# Mutations at the interface of a nanobody and a sigma-70 region 3 domain protein

The target was a sigma-70 region 3 domain protein from Eubacteriales, possibly a single domain of it. The nanobody (VHH) was modelled against a largely helical site where hydrophobic side chains lay beside acidic ones. All structures and outcomes here were computed predictions, untested by experiment.

Target sequence: MHDDFYQMYLEEMGNIPPCTRDEQERLLKEAAEGRKEAKKRLVEGNLRTALEYAREYDGRGVLITDLVQEANMALMMAVEEFSAMENGRLAFDSFTGRKIREALTAAVEEQQSACQTGEELAARVNVLQKVSQALAGELGREATVEELADKMKMSVEEIKGIMKMAMDAMSMNAETMDLEALAEVEGIEITEDEAAEDYDYEE

Starting nanobody: QVQLVESGGGLVRTGGSLRLSCAASGSILRINAFKWYRQAPGLQREWIATIARRYPIQYASSVEGRFTGSRENEETVYLYLNNLEPEDTAVYYCEVIQGFLFPGYWGQGTQVTVSS

Structure prediction before any mutation:
């Protein structure tokens, strides 16, 4: 499905000629005057450059179609921002290149951070499960959320936050199914706001 | 196909506030930006805000300081309309931006009416 979109994009983009130097200079003047068609043509005429940037970031955990989307959005925004400035055409290439690379870097960093957050959640869930099992052995019954919070020296809200995030991830990791037993502890309600700190967990 | 639903419009008195929402569903591609527009009767559509990934939210000068955008998640954005005036009466539209040459989508709009 993503490969189909990428191939369609390459075909459409391949039919659009790049801007020549003279055309780009004229378009920059027209774009500075607020002419929308000039801005559109500046974007069209630089799509191949944006693709070249996107390809430099391929293989870092972000799909090429997502990288192209990021690069093209950054190009569109850069044309708008540059058009509000009075600069020469050499500055345009440097300006747009910088904006595109910043967006691509951010996209890769977001993806890598999301992967790390998932690993951190799994580690926290594992600790919670171990404490719950130990406490149940001490009590002879399942511990309440309040009892878990007291044992772990965490707030009830922090415990509920971990459980909510883990339940949201349940369809992706069946090996953590014991979390449903913990969630059956009295009407745990999910909230959006959660402040979670991650420290060096021993695995 | 992406489906867009704007909501939160209604009738409010001058000085009142509303929260509009735009919820997208069915998107296979990432949504890089949402744009808010409005169209008053007999006038051309007016851009009012852009909520894009990694960029400060941009506002038209006509609403800056009174309207505030936010992004709830990848598929949902809000527009908070404060200190509303009769001139803000319009149908408010949301546009999904996926990138140049990628398809964009529009919602059907939500009516905001500000009475004196």
């Amino acid at each position: 499905m993503h490969d189909d979109f990428y191939q369609m994009y390459l075909e459409e983009m391949g039919n659009i000629p790049p801007c020549t130097r003279d055309e780009q200079e004229r378009l920059l003047k027209e774009a500075a005057e607020g002419r929308k068609e000039a801005k559109k043509r500046l974007v069209e005429g630089n799509l191949r450059t944006a693709l070249e940037y996107a390809r430099e970031y391929d293989g870092r955990g972000v799909l090429i179609t997502d990288l192209v989307q990021e690069a093209n959005m950054a190009l569109m925004m850069a044309v708008e921002e540059f058009s509000a400035m009075e600069n020469g055409r050499l500055a345009f290439d440097s300006f747009t290149g910088r904006k595109i690379r910043e967006a691509l870097t951010a996209a890769v960093e977001e993806q890598q951070s999301a992967c790390q957050t998932g690993e951190e959640l799994a580690a926290r869930v594992n600790v919670l499960q171990k404490v719950s099992q130990a406490l149940a052995g001490e009590l002879g019954r399942e511990a309440t959320v309040e009892e878990l919070a007291d044992k772990m020296k965490m707030s009830v809200e922090e415990i509920k936050g971990i459980m909510k995030m883990a339940m949201d991830a349940m369809s992706m990791n069946a090996e953590t199914m014991d979390l449903e037993a913990l969630a059956e502890v009295e009407g745990i309600e999910i909230t959006e706001d959660e402040a979670a700190e991650d420290y060096d967990y021993e695995e | 196909q992406v489906q867009l639903v704007e909501s939160g419009g209604g009738l409010v008195r001058t000085g009142g506030s509303l929260r509009l929402s735009c919820a997208a569903s069915g998107s296979i591609l990432r949504i890089n930006a949402f744009k808010w527009y409005r169209q008053a009767p007999g006038l051309q559509r007016e851009w009012i805000a852009t909520i894009a990934r990694r960029y400060p939210i941009q506002y038209a000068s006509s609403v800056e300081g009174r309207f505030t955008g936010s992004r709830e998640n990848e598929e949902t954005v809000y527009l908070y309309l404060n200190n509303l005036e009769p001139e803000d009466t319009a149908v408010y539209y949301c546009e999904v931006i996926q990138g140049f040459l990628f398809p964009g989508y529009w919602g059907q709009g939500t009516q905001v009416t500000v009475s004196s």

Numbering runs sequentially along each chain and follows no antibody scheme. Initially, binder R30, R53 and R54 formed salt bridges within the target's acidic patch of D66, E70 and E110, while CDR3 covered a more hydrophobic surface around target Y9 and L47. Each round mutated the baseline, meaning the best nanobody so far, and was judged against it. Only superior variants were carried forward.

## The CDR loops along the helical face

Round 1 made A52→G in CDR2, which was inferior by the score. The alanine had only grazed target M73, and glycine kept no steady contact. So small a contact explains little, although added backbone flexibility may have mattered.

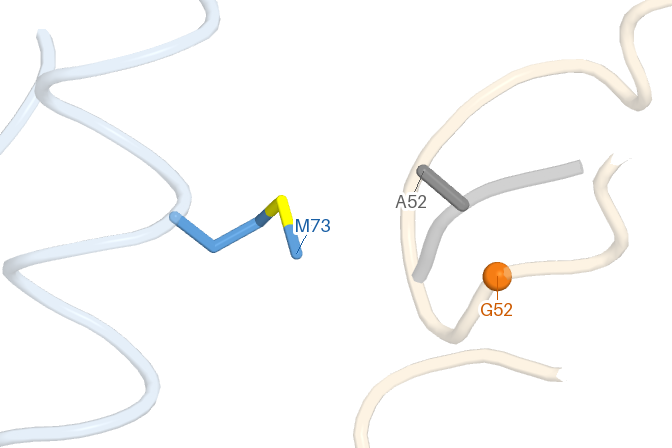
A52→G near target M73, with the old side chain gray, the new one orange and target residues blue. The close-ups each come from a single predicted structure, whose polar contacts are dashed; the text counts only contacts that most of the models share.

Round 2 combined L29→S, Y55→F and F100→L, and the variant was far inferior. Binder L29 had rested against target F5 and Q69, Y55 against target M77, and F100 against target K40, V43, E44, L47 and M76. The variant could not be placed reliably, so lost hydrophobic bulk was only a possible cause.

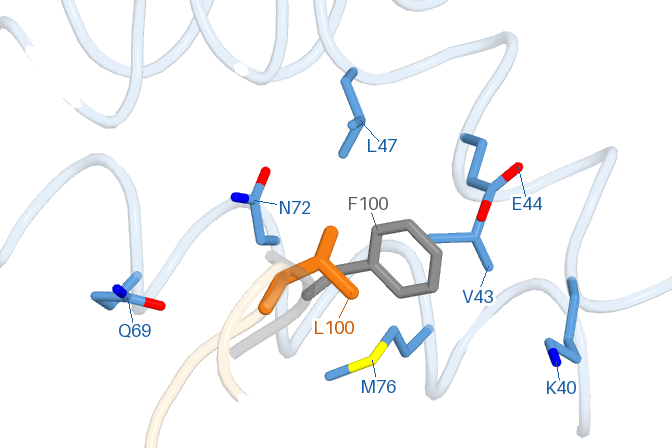
F100→L with target K40, V43, E44, L47 and M76.

In round 3, Y55→F with Q58→I also scored far below the baseline. Both original residues had met target M77, the glutamine only marginally. No dependable binding mode emerged, and these modest contacts did not explain the size of the loss.

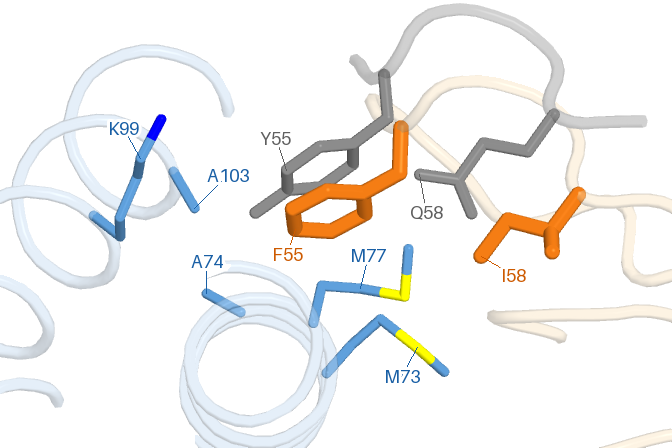
Y55→F and Q58→I with target M73, A74, M77 and A103.

Round 4 introduced L29→F, R30→G and A33→G in CDR1, giving an inferior design of uncertain placement. Binder L29 had touched target F5 and Q69, and A33 had skimmed target M73. Glycine could not replace the salt bridges from R30 to target D66 and E70, a plausible cost that was not isolated.

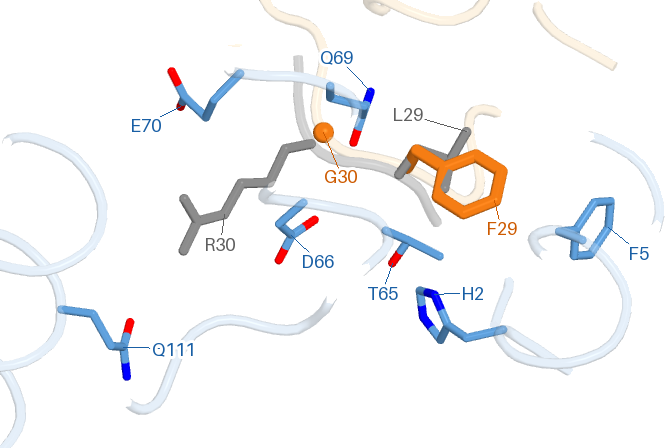
L29→F and R30→G with target F5, D66, Q69 and E70.

The round 5 mutations, R54→G, Y55→F and L101→S, were far inferior by the score. They removed an arginine paired with target E70 and E110, and a leucine nestled among target Y9, E12, M13, I16 and L47. Either loss could have contributed, but the new complex was too uncertain to interpret.

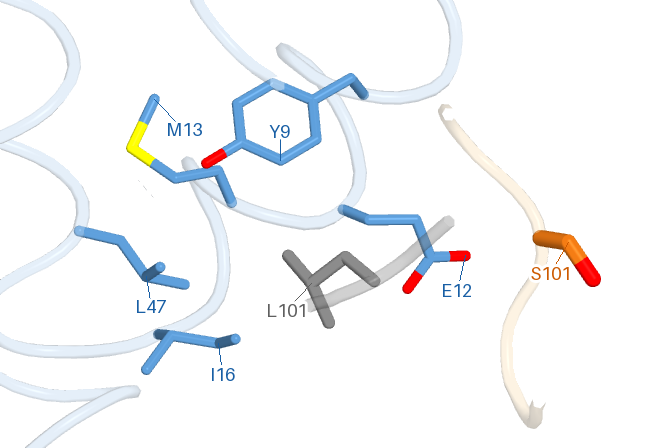
L101→S, laid onto the earlier pose, with target Y9, E12, M13, I16 and L47.

Round 6 paired Y55→F with F102→Y, proved superior and became the baseline. Binder F55 reached target M73 and M76 as well as M77, a methionine surface chemically suited to a nonpolar ring. Binder F102 had contacted target Y9, V68 and Q69, whereas Y102 lay against target F5, M8 and Y9 and hydrogen-bonded to the F5 backbone. Neither mutation could be credited alone.

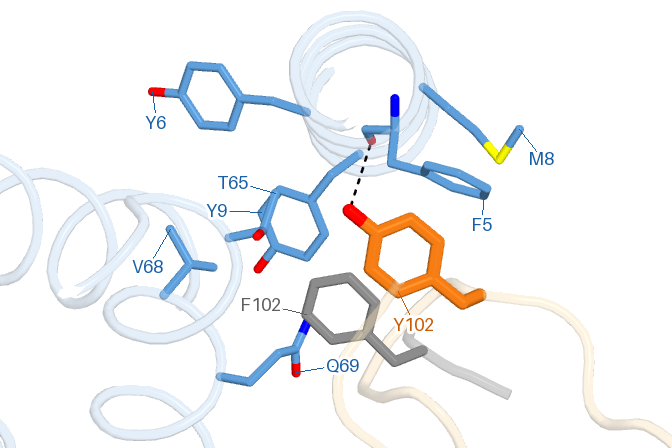
F102→Y with target F5, M8, Y9, V68 and Q69.

Round 7 tested R30→K and F55→D, a far inferior pair that gave no trustworthy pose. Lysine retained the charge with which R30 had engaged target D66 and E70. Aspartate, however, put a charge where F55 had covered the target methionines, arguably the likelier problem.

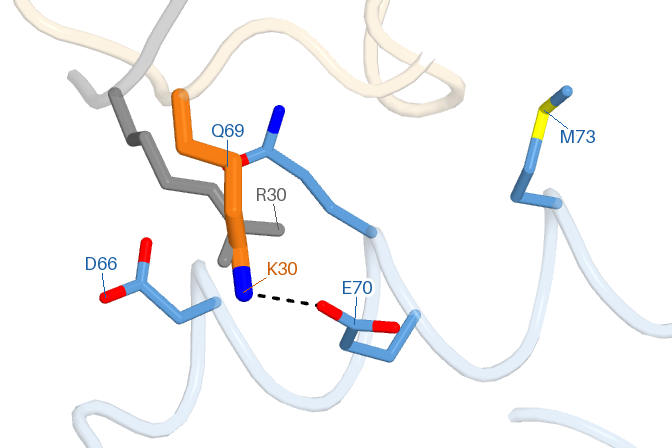
R30→K with target D66, Q69, E70 and M73.

## CDR3 and its neighbours

In round 8, P103→K was superior by the score and was kept. Neither residue touched the target steadily, so the effect was presumably indirect. The pose shifted: binder K35 gained a salt bridge to target E80, binder R30 and N32 gained hydrogen bonds to target Q69, and binder I28 left target H2.

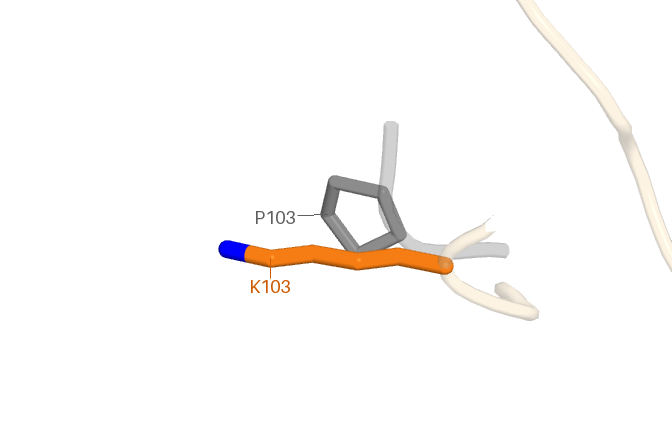
P103→K, with the old binder laid onto the new pose and no target residue close enough to draw.

Round 9 made F100→L alone, with a far inferior result. By this stage binder F100 sat among target F5, Y6, Y9, T65, V68 and Q69. Leucine gained a backbone hydrogen bond to target N72 but lost Y6 and T65, suggesting that the larger ring filled this surface better in this pose.

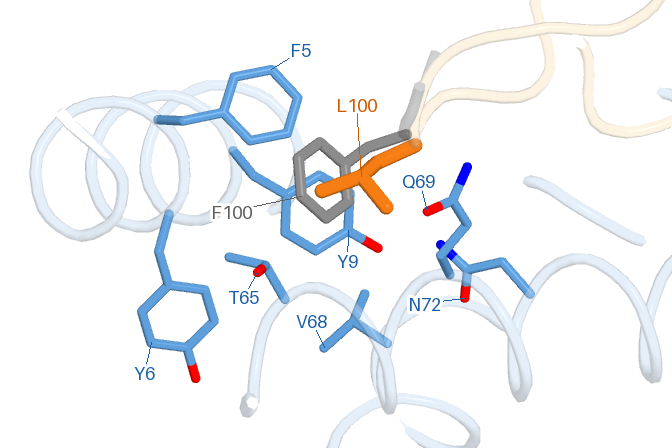
F100→L with target F5, Y6, Y9, T65 and N72.

F100→Y and Y102→K, in round 10, were likewise far inferior. Binder Y100 kept the ring's contacts except target Y6, and position 102 had no steady partner before or after. The nanobody shifted and gave up the polar contacts gained in round 8, which may account for the decline.

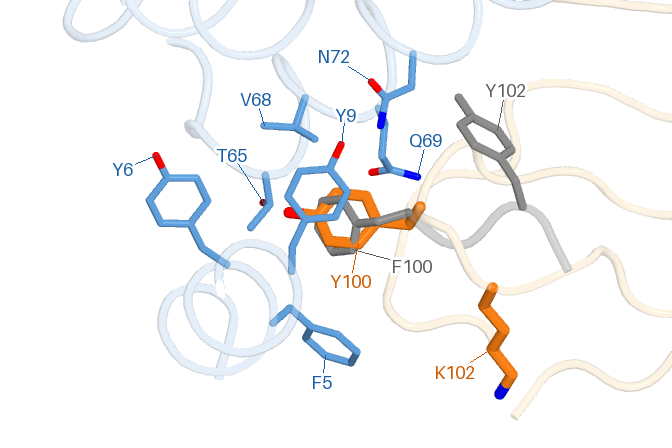
F100→Y and Y102→K with target F5, Y6, Y9 and Q69.

Round 11 brought together N32→R, R54→H and E95→D, and scored far below the baseline. Binder N32 had hydrogen-bonded to target Q69 and touched M73, while binder E95 had just reached target K36. Histidine, shorter and mostly neutral, would probably not sustain the R54 salt bridges to target E70 and E110, but no reliable pose was available to confirm this.

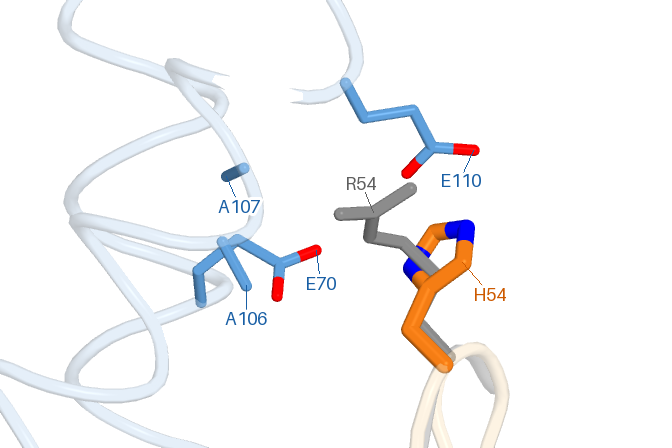
R54→H, laid onto the earlier pose, with target E70, A106, A107 and E110.

Round 12 combined Q58→I, F100→L and Y102→L, and this superior variant became the baseline. Binder I58 gave up a hydrogen bond to the target M77 backbone but spanned M77, E80 and E81. In a shifted pose, binder L100 retained target Y9 and Q69 and made a backbone hydrogen bond to N72. Binder L102 engaged target N72, M73 and M76, whereas the tyrosine had lacked steady contact. Because F100→L alone had been far inferior, its effect apparently depended on its companions, perhaps through fuller coverage of the methionines.

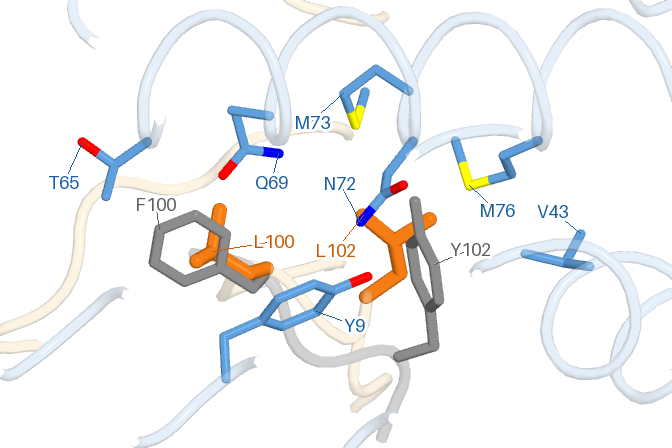
F100→L and Y102→L with target Y9, Q69, N72, M73 and M76.

## The methionine patch and its borders

In round 13, T50→S with A52→I was far inferior by the score. Both original residues had touched target M77. Serine instead hydrogen-bonded to target E80, and isoleucine reached target M76 and M77. The pose moved, separating binder L102 from target M73 and binder F55 from target A103, possibly because isoleucine was too bulky here.

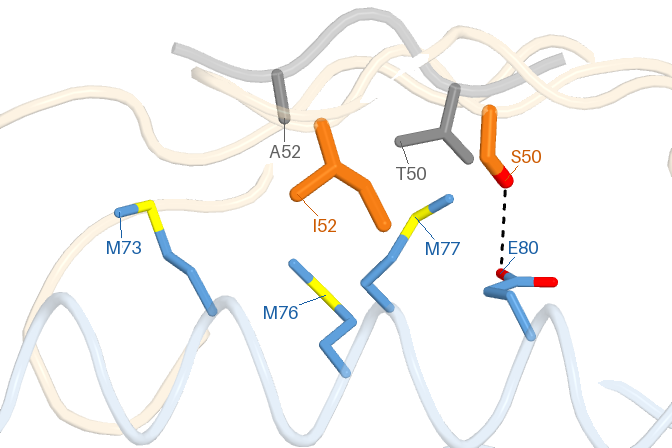
A52→I and T50→S with target M73, M76, M77 and E80.

Round 14 made F55→N, I58→L and L101→I, and the outcome was far inferior. Binder N55 lost target M73, A74 and A103, and binder L58 lost target E80 and E81, leaving both with only M77. Binder I101 added target I16 and L47 to Y9 and E12, which apparently did not offset the thinner CDR2 contact.

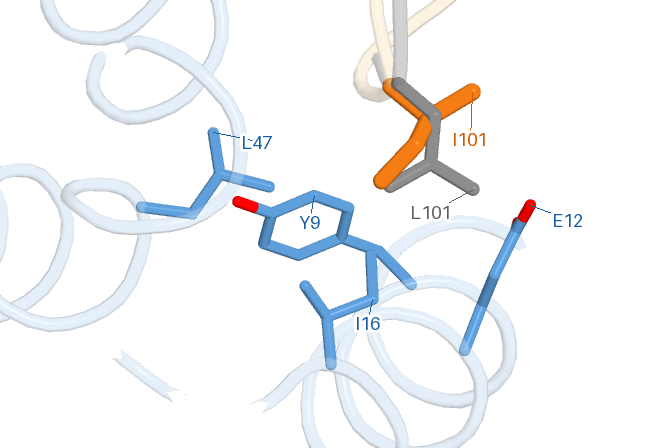
L101→I with target Y9, E12, I16 and L47.

A33→G and R54→Y made the round 15 variant far inferior. Binder position 33 remained marginal to the interface. Y54 lay along target E70, A103, A106 and A107 and hydrogen-bonded to E110, but the arginine's salt bridges were gone. The shifted pose also broke the bridge from binder E95 to target K36, suggesting that broader packing could not replace charge pairing.

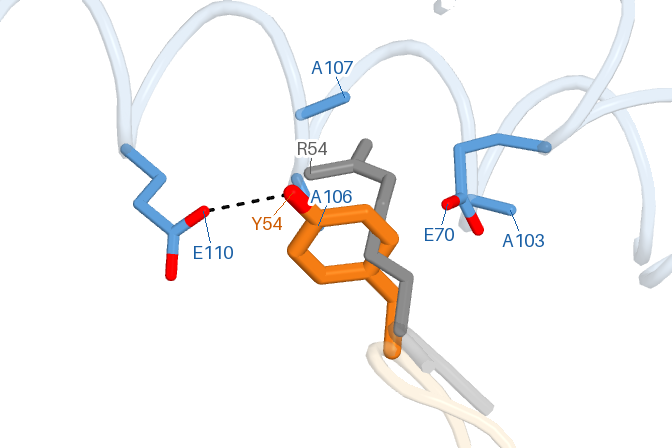
R54→Y, with the old binder laid onto the new pose, beside target E70, A103, A107 and E110.

Round 16 tested A33→V, which was inferior. Valine pressed against target M73 and M76, which alanine had only brushed, while binder L102 lost M73. The larger side chain may have crowded an already occupied surface.

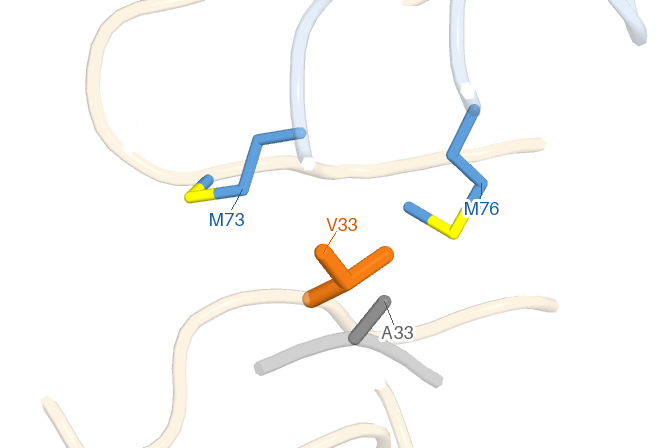
A33→V with target M73 and M76.

In round 17, I58→V with L100→P was inferior by the score. Proline preserved the contacts with target Y9, Q69 and N72, whereas valine lost target E80. Binder I97 and L102 also slipped from target M76 and M73, respectively, a possible cause that could not be assigned to either mutation.

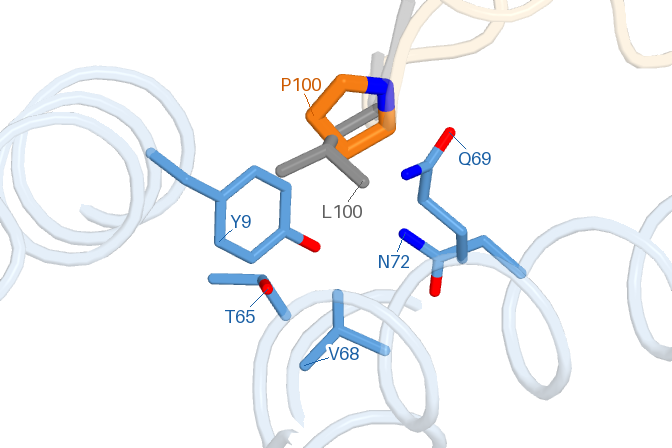
L100→P with target Y9, Q69 and N72.

## The interface as a whole

The best design was that of round 12, carrying Y55→F, Q58→I, F100→L, F102→L (by way of tyrosine) and P103→K. It was far superior to the start by the score, and its interface was predicted with confidence.

Final nanobody: QVQLVESGGGLVRTGGSLRLSCAASGSILRINAFKWYRQAPGLQREWIATIARRFPIIYASSVEGRFTGSRENEETVYLYLNNLEPEDTAVYYCEVIQGLLLKGYWGQGTQVTVSS

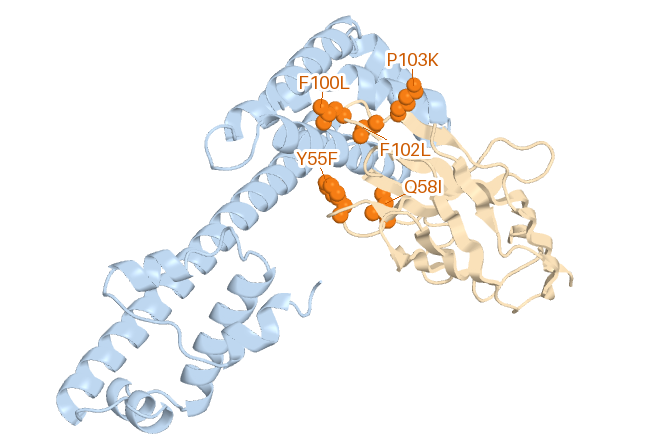
The final complex, with the target pale blue, the binder pale orange and side chains that differ from the start as orange spheres.

The predictions favored hydrophobic coverage of target M73, M76 and M77, supplied by binder F55, I58, I97 and L102, with small residues at binder positions 33, 50 and 52. Binder L100 and L101 extended this coverage to target Y9. Complementary charges surrounded it: binder R54 with target E70 and E110, binder K35 with target E80, and binder E95 with target K36. Lysine was preferred to proline at binder position 103 despite making no steady contact.

In the binder, the predictions disfavored glycine at 52 and valine at 33. Variants that replaced R54, put aspartate or asparagine at 55, or enlarged 52 also fared poorly, although each carried other mutations. Added contacts did not guarantee improvement, and leucine at 100 was favored only alongside I58 and L102, so these positions are best judged together.